Side-chain changes in a nanobody directed at an archaeal ArsR-type protein

The target is the HTH arsR-type domain-containing protein of Candidatus Bathyarchaeota.

Target sequence: MRKVRNVKTGLKARTKILFALEKESYNALFLSNISSLSYSVVLYHLNLLKKENIVKRGRKRPYYWLLTGIGQKKLIP

Starting nanobody, numbered sequentially along the chain: QVQLQESGGGLVQAGGSLRLSCTTSGLTISNYTLSWFRQAPGEEREFVGAIDGRRGNTDYADSVKGRFTISRDNAKNTFYLQMNSLKTEDTAVYYCAASGPGPRGELEASDYWGQGTQVTVSS

Computed backbone of the complex, before any changes:
Amino acid sequence: MRKVRNVKTGLKARTKILFALEKESYNALFLSNISSLSYSVVLYHLNLLKKENIVKRGRKRPYYWLLTGIGQKKLIP
Amino acid sequence: QVQLQESGGGLVQAGGSLRLSCTTSGLTISNYTLSWFRQAPGEEREFVGAIDGRRGNTDYADSVKGRFTISRDNAKNTFYLQMNSLKTEDTAVYYCAASGPGPRGELEASDYWGQGTQVTVSS
Repeated sequence: MRKVRNVKTGLKARTKILFALEKESYNALFLSNISSLSYSVVLYHLNLLKKENIVKRGRKRPYYWLLTGIGQKKLIP
Repeated sequence: QVQLQESGGGLVQAGGSLRLSCTTSGLTISNYTLSWFRQAPGEEREFVGAIDGRRGNTDYADSVKGRFTISRDNAKNTFYLQMNSLKTEDTAVYYCAASGPGPRGELEASDYWGQGTQVTVSS
């Protein structure tokens, strides 16, 4: 049971999504499954990352997502 | 060899209910996104809804929210579309599909499709 909310919880969720998309492209239902984040949290972060041009979305439902070139650079150490 | 087969289609009166089944072989549905689509004559194929095979999270088209429910039975490698409060505009051929992860850098995954089952809603 979680006892304390952390202001960096959003950064952890974002990192999980980016790390997954570095390996393969996924729809949001798949991302929710492999990241253990709720579907709504996954969509929230995907849409923020899209506005930053870090990810992009396919045109057909269920929408697949991938890292852009900018997103790949953010994961390289 | 992967196969998906729809069943349970037919004729139903408006306001009625119908349950479609998609029986799969050659795949483990818990590893896939499981989807329903429909296509009326002269129309483009339209997304109805999807369920994650492992955790069971769902997503529905606005036109069917509150009326249609997707479920699955991983032990039977089968997933379902429960259609309630049917309307004549729900008349279509219904297709099931299974989608896995896509290759890195590609926006489309490989999909497996059923052959379709006719649903006809009469007034």

All structures and effects described here are computed predictions, and none has been confirmed by experiment.

The first mutant, S99H in CDR3, is predicted to leave binding essentially unchanged. The binder's Ser99 only grazes target Phe30 and Tyr64, whereas the larger histidine reaches target Pro62 and rests against it. This contact brings no clear benefit, and the starting design remains the template, the best design so far on which each mutant is built.

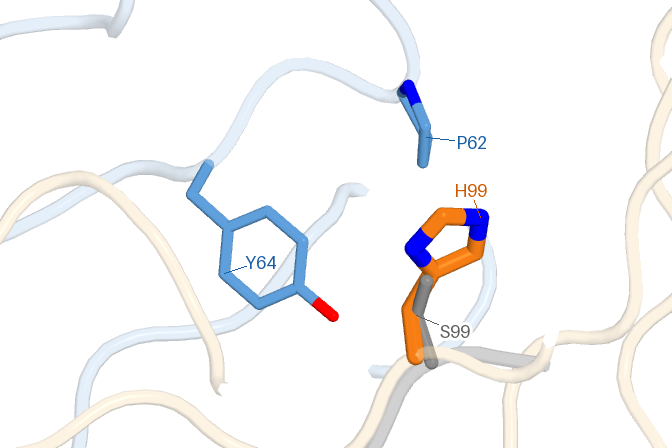
S99H beside target Pro62 and Tyr64, with the old side chain in gray, the new one in orange and target residues in blue. These views use one predicted model apiece and draw its polar contacts as dashes; the text counts only contacts that most of the models share.

Together, the CDR2 changes R54K and D59T are predicted to weaken binding greatly. In the template, Arg54 lies against target Asn33, while Asp59 hydrogen-bonds to target Tyr39 and forms a salt bridge with target Arg61. The mutant cannot be placed reliably on the target. Lysine preserves the charge at position 54 but threonine removes it at 59, so the salt bridge is the likelier loss, although neither change is isolated.

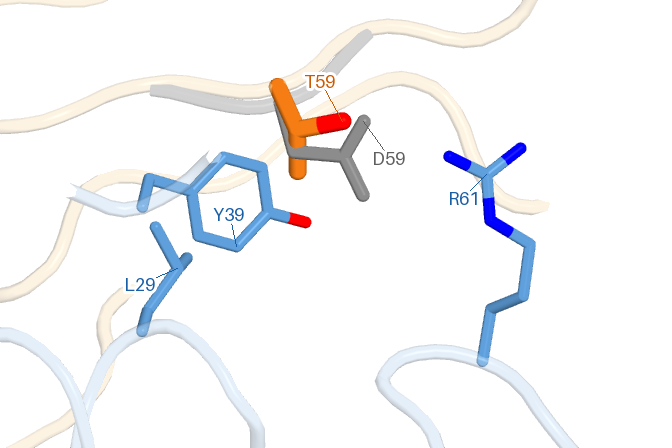
D59T laid onto the template's pose, with target Leu29, Tyr39 and Arg61.

With D111Y in CDR3, the modelled interaction stays about as strong, and the template is retained. Asp111 has no stable partner on the target, and the tyrosine merely brushes target Arg61, Pro62 and Tyr64. Elsewhere, binder Ser99 gains a hydrogen bond to target Tyr64 while binder Asp59 loses its hold on target Tyr39, shifts that may offset each other.

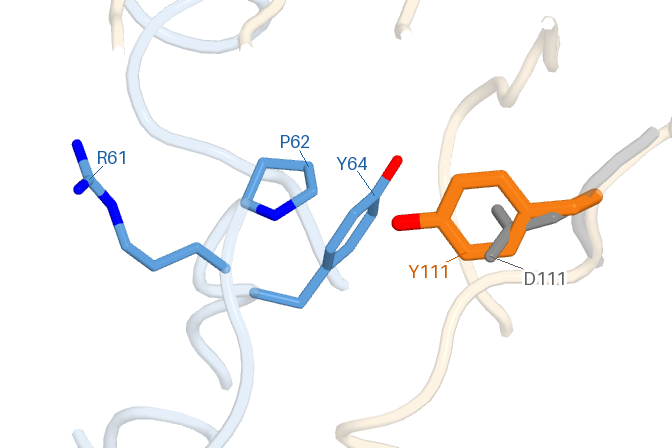
D111Y near target Arg61, Pro62 and Tyr64.

The mutant combining S35T in CDR1 with G102A in CDR3 comes out ahead in the prediction. Position 35 stays at the fringe of target Pro62. Ala102 keeps the glycine's backbone-to-backbone hydrogen bond with target Ser25 and, though another hydrogen bond to that serine lapses, now fits against both Ser25 and target Tyr64. Binder Leu107 also gains contact with target Trp65. The alanine methyl plausibly fills a small gap, but the credit belongs to the pair, and both changes enter the template.

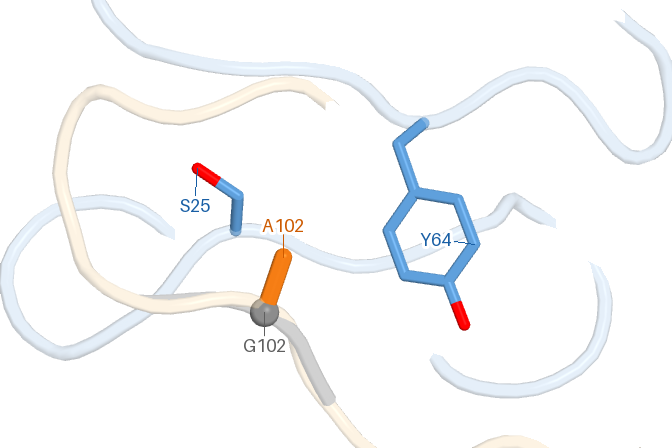
G102A with target Ser25 and Tyr64.

D52N in CDR2 and A109S in CDR3 are jointly expected to reduce affinity, and are not kept. Asn52 meets target Asn33 as the aspartate does, and Ser109 adds a hydrogen bond to the alanine's existing contact with target Tyr64. Binder Asn57 also picks up contacts with target Leu29 and Ser32. These gains do not explain the decline, and they show that extra hydrogen bonds need not make a better design.

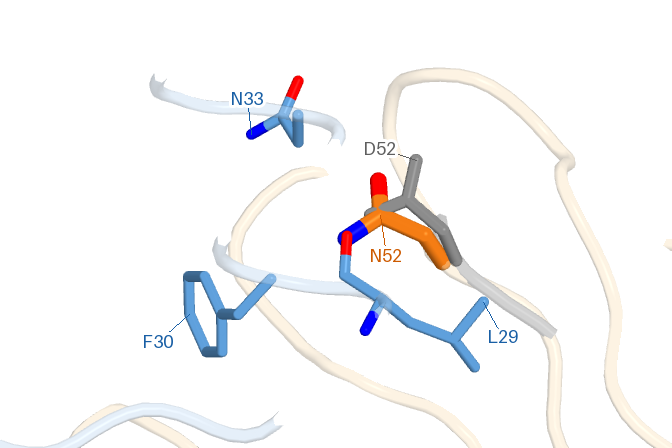
D52N with target Leu29, Phe30 and Asn33.

The modelled interaction gets much weaker with T35K, D59K and G105A, one change in each CDR. In the template, Thr35 skims target Pro62 and Gly105 skims target Ser25 and Leu66, while Asp59 engages target Tyr39 and Arg61. No dependable arrangement emerges for the mutant. Lysine at 59 would put a positive charge beside that arginine, a plausible source of repulsion, though the other changes may contribute.

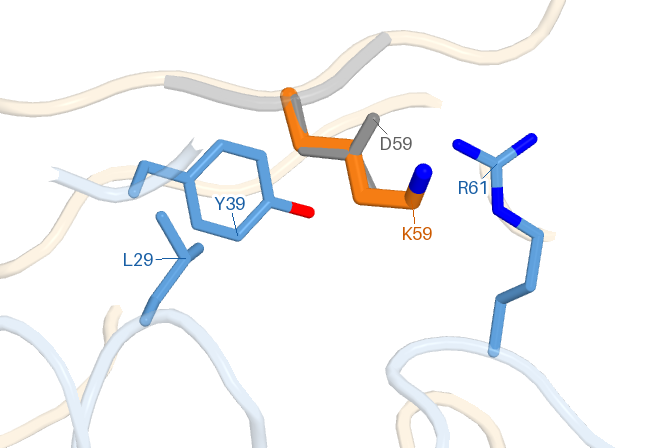
D59K laid onto the template's pose, with target Leu29, Tyr39 and Arg61.

R54G, alone in CDR2, is predicted to strengthen binding. Removing the arginine side chain leaves only slight contact with Asn33 on a target helix. In CDR3, binder Arg104 settles against target Glu22, while binder Leu107 loses target Lys56. The arginine at 54 thus appears dispensable, and glycine may let CDR2 turn with less strain, although the local contacts do not establish a cause. This mutant becomes the template.

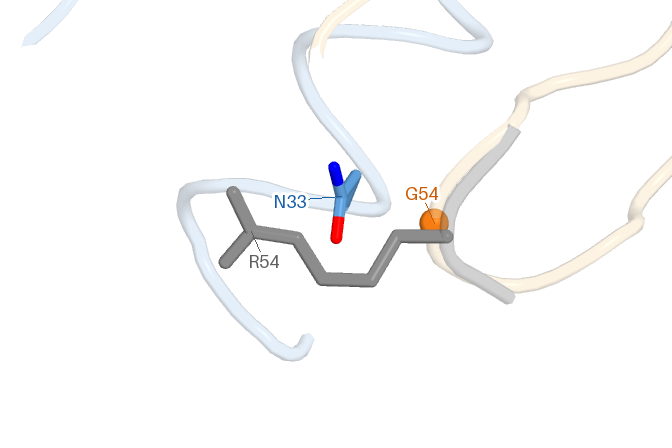
R54G beside target Asn33.

Combining N31L in CDR1 with P103D and G105K in CDR3 is predicted to diminish binding, so the template stands. Position 31 remains marginal to target Phe30, and Asp103 retains the proline's backbone hydrogen bond to target Ser25. Gly105 also bonds to Ser25 through its backbone in this template, but Lys105 only grazes that residue and target Leu66. Replacing a rigid proline and a flexible glycine together may disturb the turn that presents this backbone to the target.

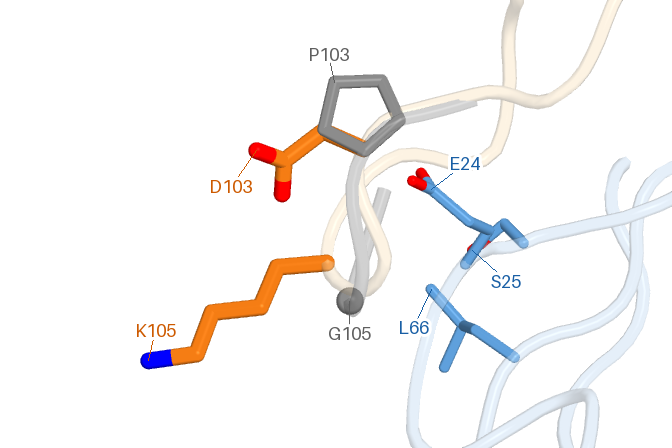
G105K and P103D with target Glu24, Ser25 and Leu66.

The conservative CDR3 change R104K makes no appreciable difference to predicted affinity and is not adopted. Arg104 lies along target Glu22 and Lys23 and forms a salt bridge with the glutamate. Lysine stays against Glu22 but hydrogen-bonds to its backbone instead, which suggests that either way of engaging this helical residue serves about equally well.

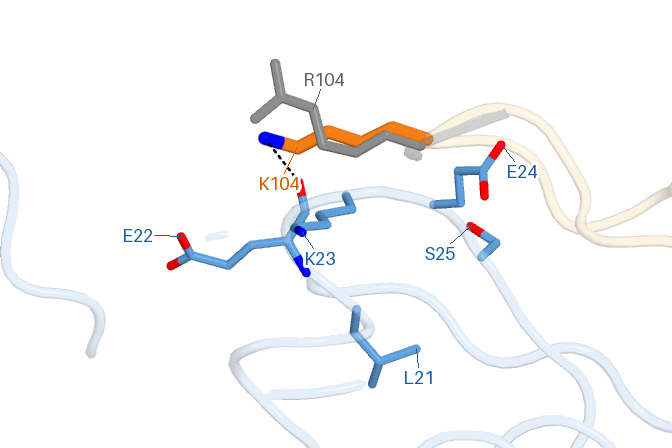
R104K beside the target segment from Leu21 to Ser25.

On its own, D59F in CDR2 is expected to reduce affinity sharply. The salt bridge from Asp59 to target Arg61 disappears, and the nanobody adopts a different pose, with Phe59 against target Ala20, Phe30 and Ile34. These hydrophobic contacts evidently do not make up for the original arrangement. Taken with the threonine and lysine mutants, this single change argues that position 59 needs its carboxylate.

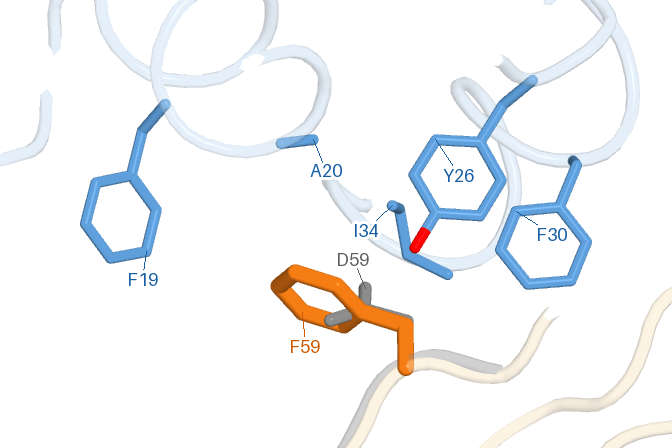
D59F with the template binder laid onto the mutant's pose, among target Phe19, Ala20, Tyr26, Phe30 and Ile34.

The CDR3 double mutant R104L and L107Y comes out far behind in the prediction. The template's Arg104 pairs with target Glu22, and its Leu107 nestles among target Arg57, Gly58, Tyr64, Trp65 and Leu66, in and beside the strands. The mutant has no trustworthy placement. Leucine cannot supply a polar bond at 104, and tyrosine may be too long or polar for the site at 107, but these effects cannot be separated.

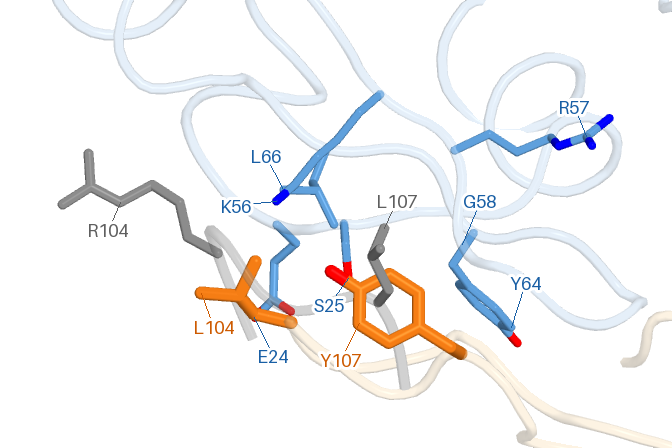
L107Y and R104L with target Glu24, Ser25, Lys56 to Gly58, Tyr64 and Leu66.

Made together, the CDR3 changes S99H, R104K and D111Y are predicted to boost binding. Where Ser99 has only glancing contacts, His99 rests against target Tyr64 and hydrogen-bonds to it. Lys104 exchanges the salt bridge with target Glu22 for a bond to its backbone, and Tyr111 lightly meets target Pro62 and Tyr64. Each change is neutral alone on this or an earlier template, so the gain seems to depend on context, perhaps because the histidine now engages Tyr64 rather than Pro62. All three pass into the template.

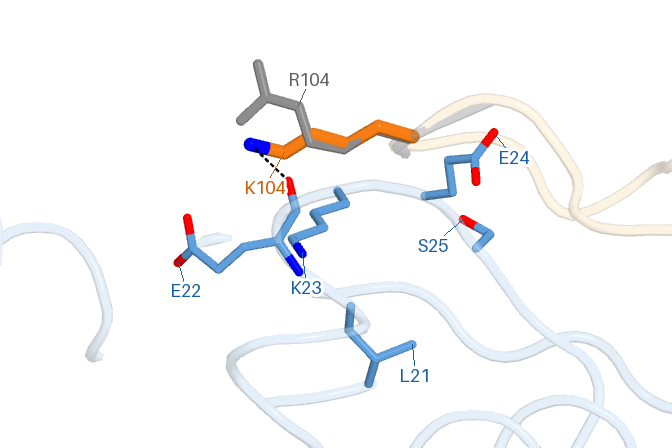
R104K in the triple mutant, with target residues Leu21 to Ser25.

T33I in CDR1, R55G in CDR2 and K104R in CDR3 make the modelled interaction far weaker. Thr33 hydrogen-bonds to target Asn27, whereas isoleucine, lacking a hydroxyl, lies against target Leu29 and Phe30. Gly55 gives up the arginine's close contacts with target Asn33 and Ser36, and binder Asn57 loses target Tyr39. Arg104 keeps the bond to the backbone of target Glu22. Since arginine is tolerated there in earlier templates, the changes at 33 and 55 are the more probable causes.

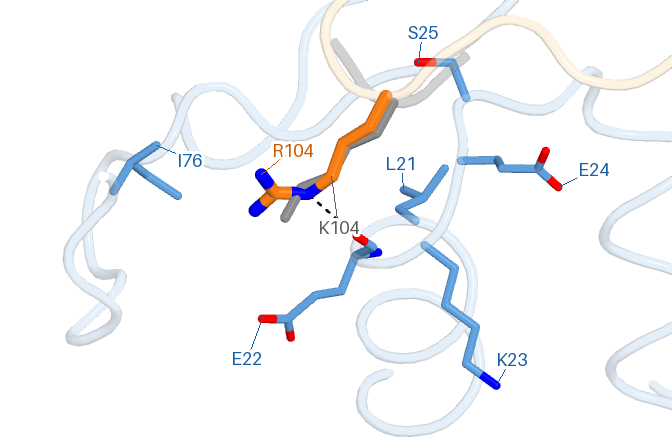
K104R with target residues Leu21 to Ser25 and Ile76.

The single CDR1 change T35W is predicted to weaken binding severely. Thr35 sits just within reach of target Pro62, and with tryptophan the complex no longer takes a well-defined form. Serine and threonine are both accommodated here, while the mutants bearing lysine or tryptophan fare badly, which suggests room for only a small side chain.

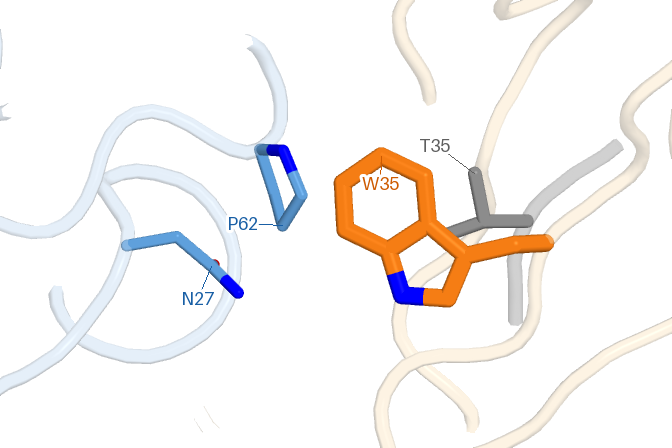
T35W near target Asn27 and Pro62.

A mutant with K104M and A109P, both in CDR3, comes out level in the prediction and does not displace the template. Methionine loses the lysine's hydrogen bond and only skims the target from Glu22 to Ser25. Pro109 sits against target Tyr64 as alanine does, and binder His99 gains contact with target Pro62. A positive charge at 104 therefore seems inessential, at least alongside this proline.

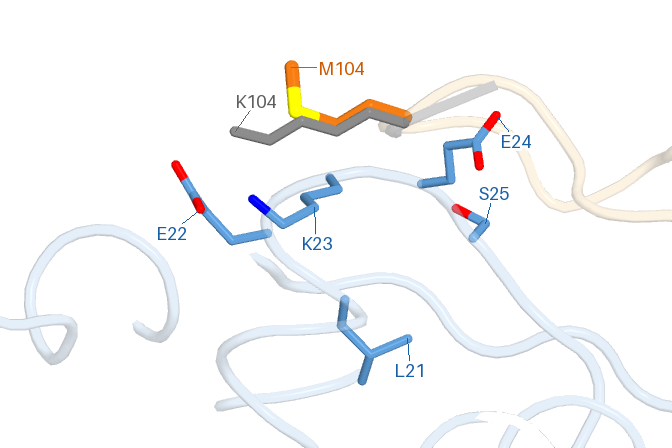
K104M beside target residues Leu21 to Ser25.

Expected affinity hardly moves with T58S in CDR2 and L107F in CDR3, and neither change is carried forward. Position 58 remains peripheral to target Leu29 and Tyr39. Phe107 covers much the same surface as leucine, gaining target Lys56 and losing target Trp65. The site can evidently accept an aromatic ring, so the ring alone is unlikely to explain the result for the mutant containing L107Y.

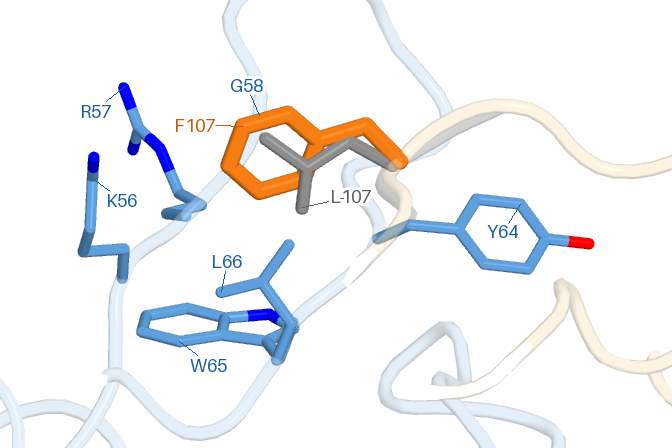
L107F among target Lys56 to Gly58 and Tyr64 to Leu66.

G100F with P103N, in CDR3, is predicted to diminish binding markedly. The backbone hydrogen bonds from position 100 to target Tyr64 and from position 103 to target Ser25 both survive. Binder His99 gains target Pro62, but binder Leu107 loses Tyr64. These modest shifts do not fully explain so large a decline, which may reflect strain in a loop deprived of a glycine and a proline.

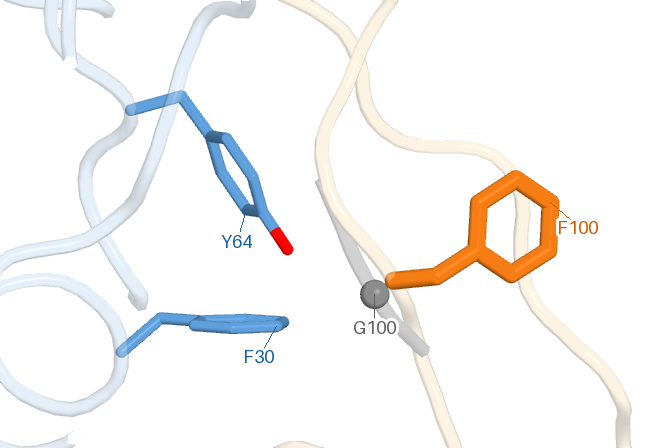
G100F with target Phe30 and Tyr64.

Pairing S30Y in CDR1 with A102H in CDR3 leaves the mutant far behind in the prediction. Tyr30 loses the serine's faint contact with target Asn33. His102 keeps the alanine's backbone bond to target Ser25 and its contact with target Tyr64, but binder Pro103 loses its bond to Ser25 and binder Leu107 parts from Tyr64. Histidine may crowd a space that suits alanine, although a contribution from S30Y cannot be excluded.

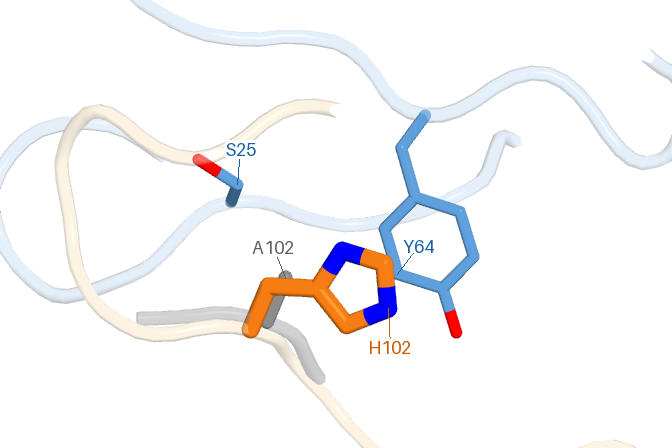
A102H with target Ser25 and Tyr64.

The best design overall carries S35T, R54G, S99H, G102A, R104K and D111Y. It is predicted to bind far more strongly than the starting nanobody, and its interface is modelled with confidence.

Final sequence: QVQLQESGGGLVQAGGSLRLSCTTSGLTISNYTLTWFRQAPGEEREFVGAIDGGRGNTDYADSVKGRFTISRDNAKNTFYLQMNSLKTEDTAVYYCAAHGPAPKGELEASYYWGQGTQVTVSS

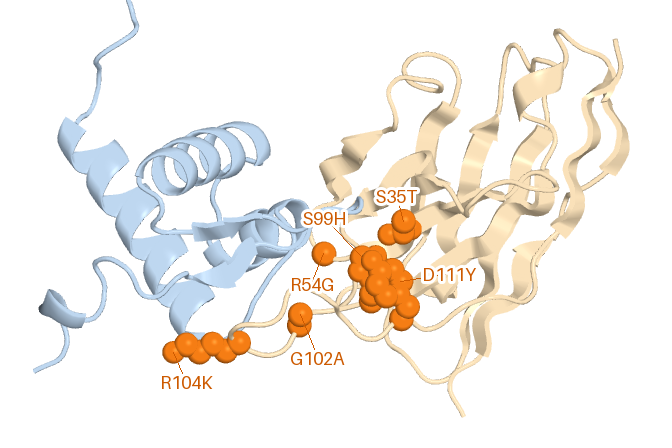
The final complex, with the target in pale blue, the binder in pale orange and side chains that differ from the start as orange spheres.

The predictions favor a binder whose CDR3 backbone hydrogen-bonds to target Ser25 and Tyr64. That loop does best with Gly100, Pro103 and Gly105 retained and a small alanine at 102, while its Pro101 lies against target Glu24, Tyr26 and Phe30. Around target Tyr64, the preferred binder has histidine at 99, in company with Lys104 and Tyr111, a compact nonpolar residue at 109, and leucine or phenylalanine at 107 to cover the neighboring strands. Position 104 is more permissive, accepting arginine, lysine or, alongside Pro109, methionine.

Outside CDR3, the clearest preference is for aspartate at 59, opposite target Arg61 and Tyr39, with framework Phe47 lying against target Arg61 and Pro62. The predictions also favor a small residue at 35, glycine over arginine at 54 and, less certainly, keeping the hydroxyl of binder Thr33 for target Asn27 and the long side chain of binder Arg55 for target Asn33 and Ser36. They disfavor removing the negative charge at 59, adding bulk at 35 and, on the evidence of combined changes, placing large side chains at 100 or 102 or replacing the proline at 103.